# Mutating a minibinder against a rosid macro domain

The target is a macro domain-containing protein from rosids.

Target sequence: MSLELLMTFYLFPLAIHRAAGPELLEACYKVPEVRPGIRCPTGEARITPGFKLPASHVIHTVGPIYNGDSNPAASLKSAYKNSLGVAKENNIKYIAFPAISCGVFGYPFEEAATVAISTVKEFADDLKEVHFVLFSDDIYNVWLNKAKELLQA

Starting binder: VLELELDFDSPYPGVAEARTRSGARITFVRPSMLAESVRRIARELRERGPGREEAERLVAAYEAAPEDPDGELEAALAFLRLQRLLAEARQ

This is the structural model for those sequences.
């Protein structure tokens, strides 16, 4: 069982860190910096154990801030693709994603769903289960409607 | 060509499912709709025996998860693990 975590350490990880225990933060600090203050650039992904979470691993990725990224669709696709690549490298077949960048990072729900669903389709043969976890009724309905469009084609 | 099946009438409110041609499952989960499903799974696991203690911890984790995007992810993980325990117990 696998878990995906959005890398904005500031707002979203707090509940995950509380649930996983202090070892998760310690493991995050062991991820090498690629430059001062940056362990995971936008669109990249890193992996740690899940510790006390009901998932064996956490894949940490950083999606774009929609209005601050020069090409947010490419960055969002990279976040999903690199997370799936890390999962494959670690023989992870069951993965759950949040709606990356759709919270305070402001990514429009329909555009994000298009990127997420189409990217997961590219990796379908490598996986057994992919779960999209949708944090509001609005985003849930939007992602279902997009899934119907993309998966009926 | 990707062949997919969507099931919007799944046995769990707030879960919709598609399957790829290779048999992979792609699901869409709204965790706030799962409270009764979580309790129902836990009840069945209690009656079957295996995994009861883990199921009780997972129900507690689901119920303690905050109502924000990070907590929704935590709640979803608890639900997905409960589903797996139930599938194992039914075998």
């Amino acid at each position: 069982m696998s878990l995906e975590l959005l890398m904005t350490f500031y707002l979203f990880p707090l509940a995950i860190h509380r649930a996983a225990g202090p070892e998760l933060l310690e493991a995050c600090y062991k991820v090498p910096e690629v430059r001062p203050g940056i362990r995971c650039p936008t669109g990249e992904a890193r992996i740690t154990p899940g510790f006390k979470l009901p998932a064996s691993h956490v894949i940490h990725t950083v999606g774009p801030i929609y209005n601050g990224d020069s090409n947010p669709a490419a960055s969002l696709k990279s976040a999903y693709k690199n997370s799936l690549g890390v999962a494959k490298e670690n023989n992870i077949k069951y993965i759950a994603f949040p709606a990356i960048s759709c919270g305070v990072f402001g990514y429009p729900f329909e555009e994000a769903a298009t990127v997420a669903i189409s990217t997961v389709k590219e990796f379908a043969d490598d996986l057994k289960e992919v779960h999209f976890v949708l944090f509001s009724d609005d985003i849930y309905n939007v992602w279902l409607n997009k899934a119907k469009e993309l998966l009926q084609a | 060509v990707l062949e997919l099946e969507l099931d919007f009438d799944s046995p769990y409110p707030g879960v919709a499912e598609a399957r790829t041609r290779s048999g992979a499952r792609i699901t869409f989960v709204r965790p706030s709709m799962l409270a009764e499903s979580v309790r129902r799974i836990a009840r069945e696991l209690r009656e079957r025996g295996p995994g009861r203690e883990e199921a009780e911890r997972l129900v507690a984790a689901y119920e303690a998860a905050p109502e924000d995007p990070d907590g929704e992810l935590e709640a979803a993980l608890a639900f997905l693990r409960l589903q797996r325990l139930l599938a194992e117990a039914r075998q």

All structures and binding effects here are computed predictions, not experimental measurements.

## Variant 1

Predicted affinity fell after the binder mutations alanine 16 to valine, arginine 25 to glutamate, arginine 30 to methionine and proline 69 to serine. Both arginines had formed salt bridges, Arg25 with target Glu129 and Arg30 with target Asp137. Glu25 set like charges side by side, and Met30 offered only packing, which probably explained part of the decline. The starting design stayed.

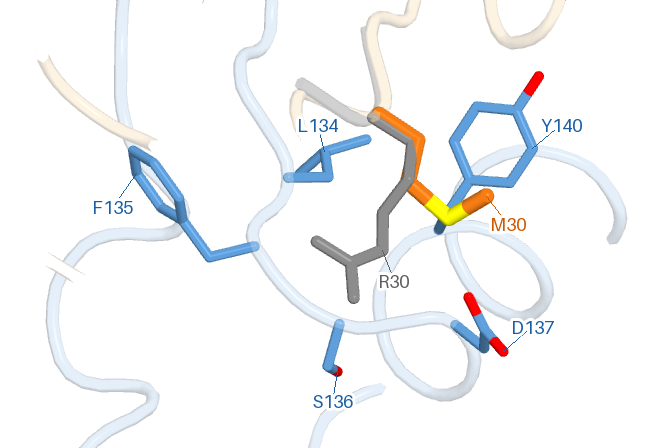
Arginine 30 to methionine near target Asp137 and Tyr140, with the old side chain gray, the new one orange and target residues blue. Each close-up shows one of several predicted models, with close polar atoms joined by dashes; the text goes by what most predictions agree on, which may be fewer bonds.

## Variant 2

Against the starting design, leucine 2 to glutamine, leucine 6 to phenylalanine, phenylalanine 8 to tryptophan and alanine 24 to asparagine gave stronger predicted binding. The larger Trp8 kept target Leu144 and Lys148, added Ala147 and Leu151, and hydrogen-bonded to the Leu151 backbone. Phe6 lay against target Lys121 and Leu151, while Asn24 bonded to the target backbone at Ala124 and Leu127. Gln2 made no lasting contact. No mutation could be credited alone, and all four were carried forward.

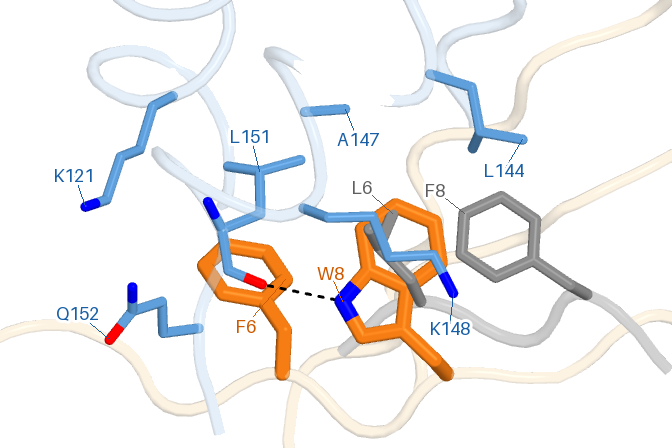
Phenylalanine 8 to tryptophan and leucine 6 to phenylalanine near target Lys121, Leu144 and Leu151, with the old binder overlaid on the new pose.

## Variant 3

With phenylalanine 6 to glutamate, tryptophan 8 to phenylalanine, valine 15 to serine and arginine 30 to isoleucine, the modelled binder was likely looser than the best design so far. Positions 6 and 8 both let go of target Leu151, and Ile30 could not pair with target Asp137. A new backbone hydrogen bond from Ser15 to target Tyr140 apparently did not compensate.

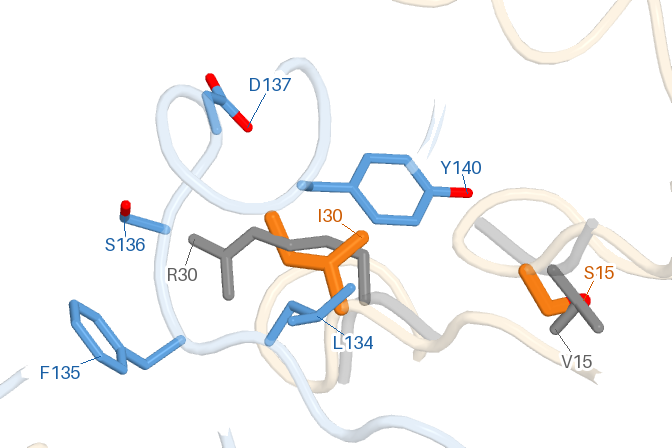
Arginine 30 to isoleucine and valine 15 to serine near target Asp137 and Tyr140.

## Variant 4

According to the prediction, arginine 25 to phenylalanine made the binder worse at holding the target. This strand position kept its backbone bonds to target Lys128 and Val130, but lost the salt bridge to Glu129. That suggested the charge mattered, although hydrogen bonds from binder positions 6 and 8 also disappeared.

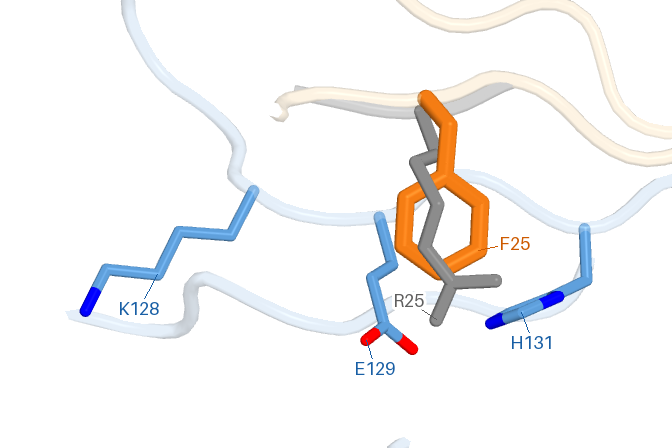
Arginine 25 to phenylalanine beside target Lys128, Glu129 and His131.

## Variant 5

For the binder carrying arginine 84 to tyrosine, predicted association was on par with the best design so far. In the binder's third helix, Arg84 had bonded to target Tyr94 and Glu129. Tyrosine traded that salt bridge for hydrogen bonds to target Glu129 and His131 and contact with Met1, Leu3 and Leu5. The exchange seemed even, and Arg84 stayed.

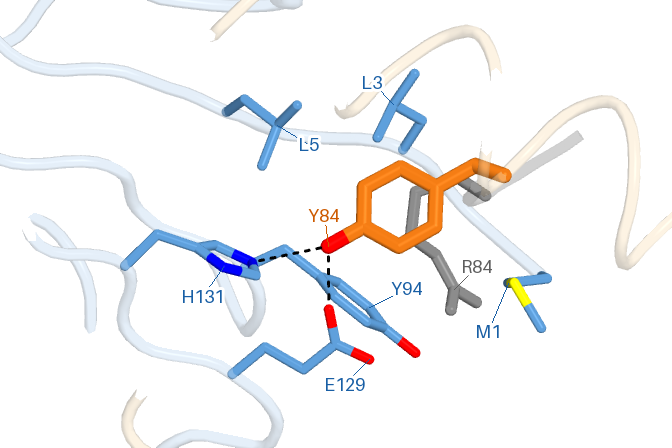
Arginine 84 to tyrosine near target Leu3, Tyr94, Glu129 and His131.

## Variant 6

Predicted affinity dropped sharply following asparagine 24 to glutamate, phenylalanine 28 to histidine, leucine 73 to alanine and arginine 81 to glutamate. The complex could not be modelled reliably, so the new contacts were unknown. Phe28 had sat among hydrophobic target residues, including Ile117, Phe132 and Leu134, where polar histidine would plausibly fit poorly. The other mutations could also have contributed.

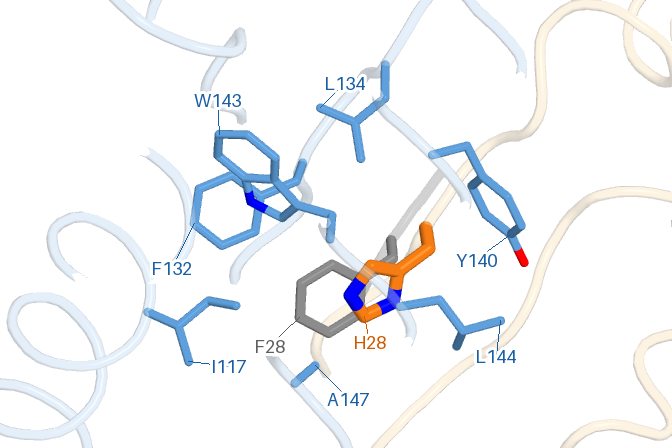
Phenylalanine 28 to histidine near target Ile117, Phe132, Leu134 and Trp143.

## Variant 7

Compared with the best design so far, asparagine 24 to lysine, arginine 30 to aspartate, proline 69 to arginine and leucine 80 to tyrosine gave much weaker predicted binding. Asp30 replaced the salt bridge to target Asp137 with a like charge, a plausible source of repulsion. Lys24 still bonded to the target backbone, while Arg69 reached target Phe135 and Tyr80 reached Val133.

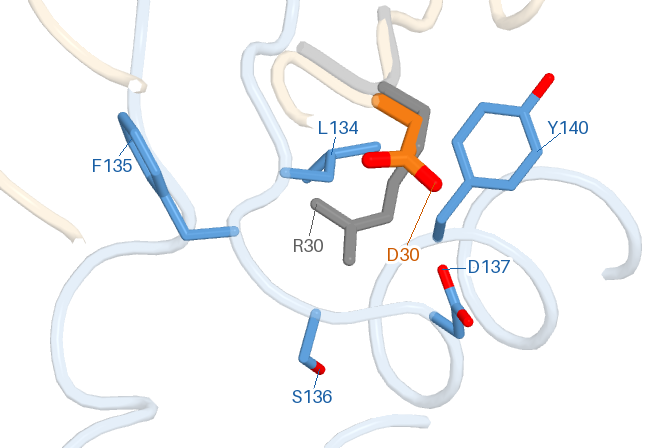
Arginine 30 to aspartate beside target Asp137 and Tyr140.

## Variant 8

Tryptophan 8 to glutamate, phenylalanine 28 to tryptophan, glutamate 72 to tryptophan and leucine 77 to tryptophan produced a binder expected to be far looser. Glu8 gained a salt bridge to target Lys148 but abandoned Ala147 and Leu151. Trp28 lost target Leu134 and Leu144, perhaps being too bulky to sit as phenylalanine had. Trp72 and Trp77 touched more of the target without rescuing the variant.

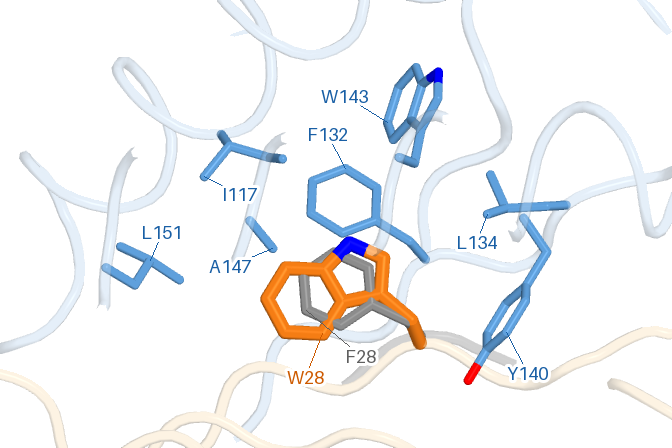
Phenylalanine 28 to tryptophan among target Ile117, Phe132, Tyr140 and Trp143.

## Variant 9

In the prediction, glutamate 5 to isoleucine loosened the binder's hold. Glu5, in a loop, had touched target Ala153, whereas isoleucine found no stable partner. Binder Phe6 and Trp8 also lost their hydrogen bonds to the target backbone, so the mutation may have unsettled the surrounding segment.

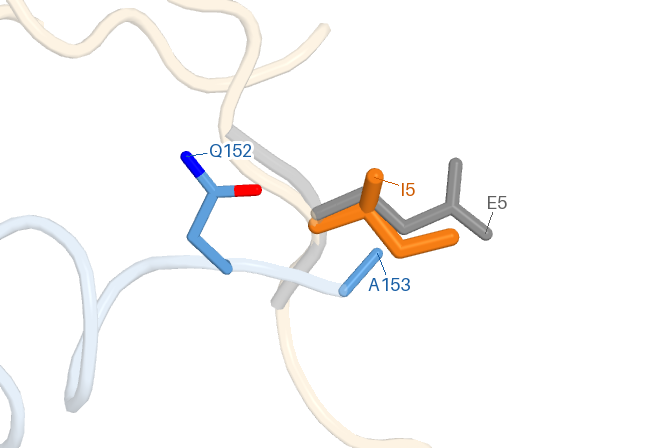
Glutamate 5 to isoleucine near target Gln152 and Ala153.

## Variant 10

With glutamate 3 to tyrosine, glutamate 5 to lysine, alanine 16 to arginine and alanine 18 to serine, computed association matched the best design so far. The binder shifted, and Tyr3 settled against target Lys121, Ala124 and Leu151. Lys5 and Ser18 only grazed the target, while Arg16 kept the contact with target Leu144. Gains and losses apparently balanced, and nothing was carried forward.

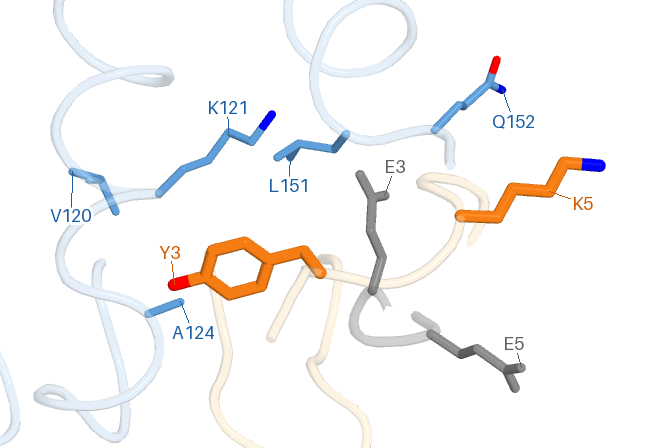
Glutamate 3 to tyrosine and glutamate 5 to lysine near target Lys121, Ala124 and Leu151, with the old binder overlaid on the new pose.

## Variant 11

Predicted affinity was lower after leucine 73 to lysine, glutamate 74 to serine, leucine 77 to alanine and arginine 84 to glutamine. All lay in the binder's third helix. Lys73 left target Ala15 and Ile16 for Phe9 and Phe135, and Gln84 lost the bonds to target Tyr94 and Glu129. Placing a charge among nonpolar residues while removing a salt bridge may have been costly.

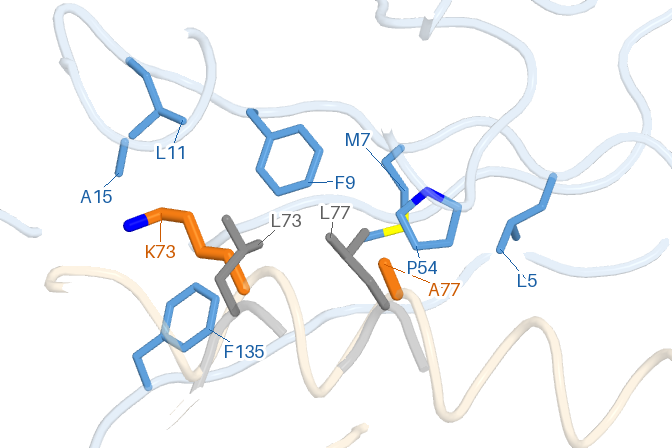
Leucine 73 to lysine and leucine 77 to alanine near target Phe9, Ala15, Pro54 and Phe135.

## Variant 12

Against the best design so far, glutamate 74 to valine strengthened predicted binding. Glutamate had only brushed target Ala19, whereas valine nestled against both Ile16 and Ala19. A small hydrophobic side chain probably suited this nonpolar stretch of target helix better than a charged one. Val74 was carried forward.

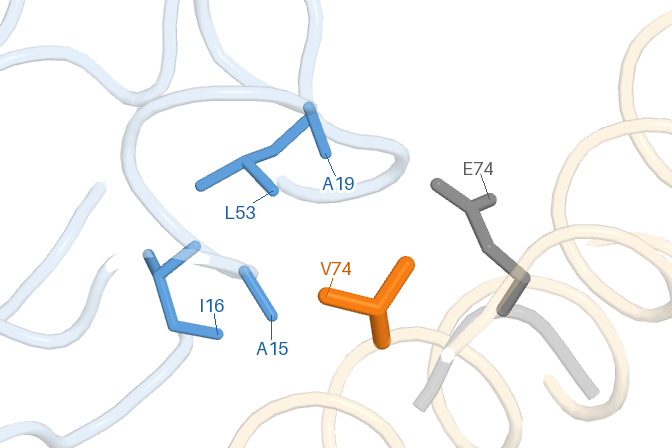
Glutamate 74 to valine beside target Ile16 and Ala19.

## Variant 13

The variant with glutamate 5 to phenylalanine, phenylalanine 6 to glutamate, valine 74 to glutamate and leucine 77 to alanine was modelled as likely looser than the best design so far. Neither Phe5 nor Glu6 engaged the target consistently. Glu74 gave up target Ile16, and Ala77 scarcely reached Pro54, so thinner hydrophobic packing was a plausible cause.

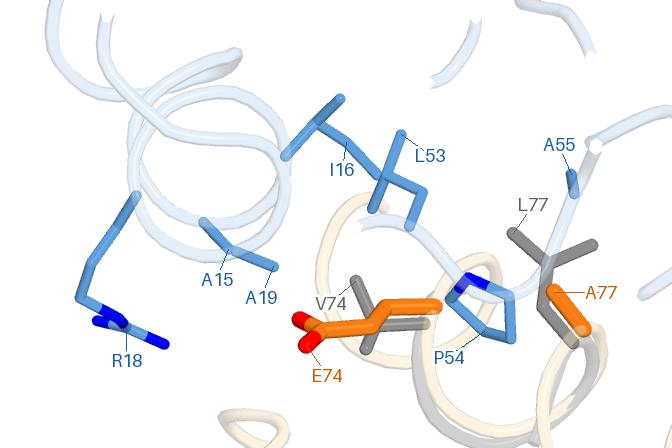
Valine 74 to glutamate and leucine 77 to alanine near target Ile16, Ala19 and Pro54.

## Variant 14

Glutamate 3 to tryptophan, glycine 14 to tryptophan, valine 29 to isoleucine and proline 66 to leucine were predicted to weaken the binder's grip. Trp3 reached target Ala124 and Leu151, Trp14 reached Asp137 and Tyr140, and Ile29 added His131. However, Leu66 lost target Ala15, and binder Phe6 lost target Lys121. This mixture did not clearly explain the decline.

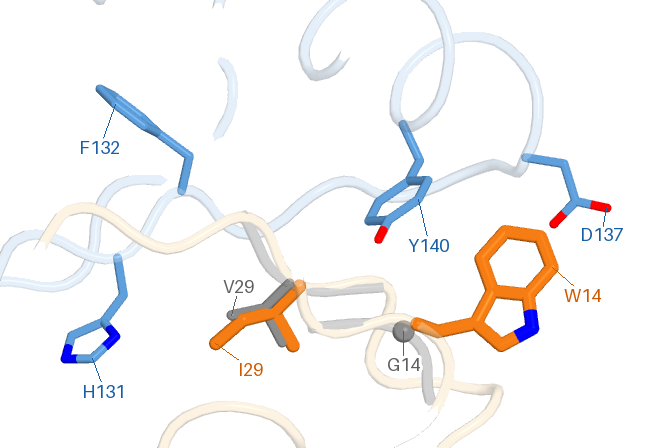
Valine 29 to isoleucine and glycine 14 to tryptophan near target His131, Asp137 and Tyr140.

## Variant 15

For the binder carrying leucine 4 to phenylalanine, predicted association was about level with the best design so far. Leucine had only skimmed the target, and the ring rested against target Asp125, an unpromising partner for a hydrophobic group. Binder Phe6 lost its backbone bond to target Gln152 without evident cost. Leu4 stayed.

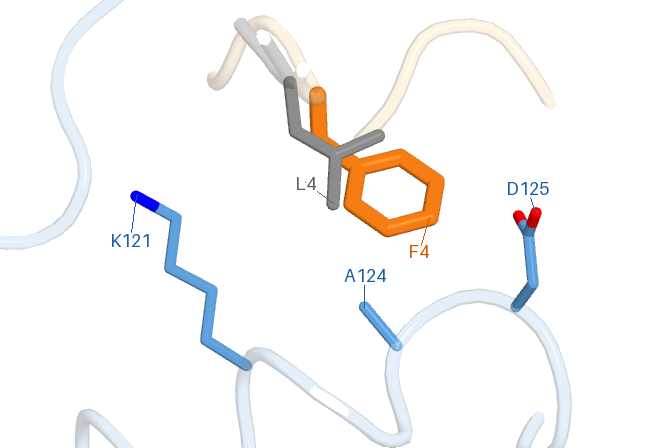
Leucine 4 to phenylalanine near target Lys121, Ala124 and Asp125.

## Variant 16

Predicted affinity fell steeply following arginine 25 to glutamine, proline 31 to methionine, glutamate 72 to arginine and alanine 76 to isoleucine. Gln25 lost the salt bridge to target Glu129, and binder Thr27 lost its hydrogen bond to target His131. Met31 and Ile76 gained contact with target Phe135 as Arg72 withdrew from it. The larger side chains may have crowded this region, but no cause was isolated.

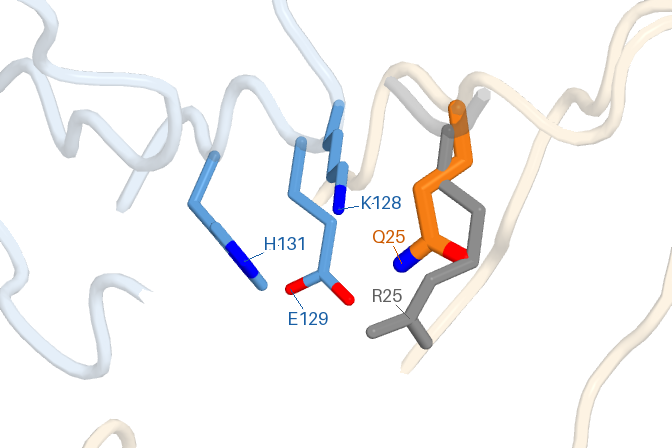
Arginine 25 to glutamine beside target Lys128, Glu129 and His131.

## The final design

Variant 12 was the best overall, with a confidently modelled interface and far stronger predicted binding than the start. It combined leucine 2 to glutamine, leucine 6 to phenylalanine, phenylalanine 8 to tryptophan, alanine 24 to asparagine and glutamate 74 to valine.

Final binder: VQELEFDWDSPYPGVAEARTRSGNRITFVRPSMLAESVRRIARELRERGPGREEAERLVAAYEAAPEDPDGELVAALAFLRLQRLLAEARQ

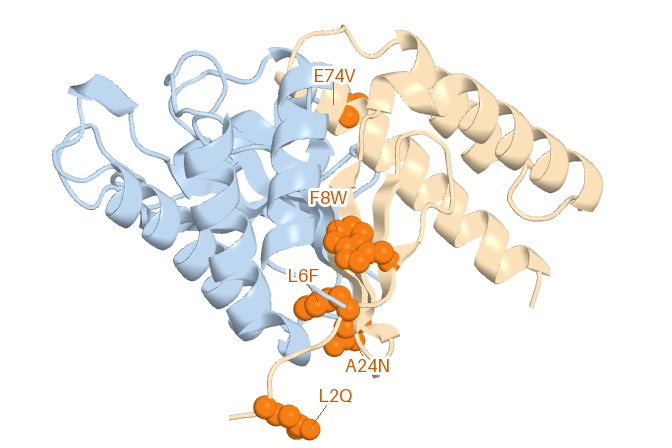
The final complex, with the target pale blue, the binder pale orange and the mutated side chains as orange spheres.

## What this target wants from a binder

The predictions favored a binder strand pairing through Arg25, Thr27 and Val29 with the target backbone from Lys128 to Leu134. Phe28 anchored it among hydrophobic target residues, and arginines at binder positions 25 and 30 met target Glu129 and Asp137. Every variant replacing one of these three fared worse, although only position 25 was tested alone.

Around this core, the predictions favored aromatic binder residues at 6 and 8 against target Leu151, with Asn24 bonding to the target backbone and Glu5 retained. Along the binder's third helix, they favored nonpolar residues at 73, 74 and 77, facing target Ile16, Ala19 and Pro54. Position 84 accepted arginine or tyrosine.

The modelled results argued against acidic binder residues beside target Glu129 or Asp137, charges on the hydrophobic patches, and bulk added merely to touch more of the target.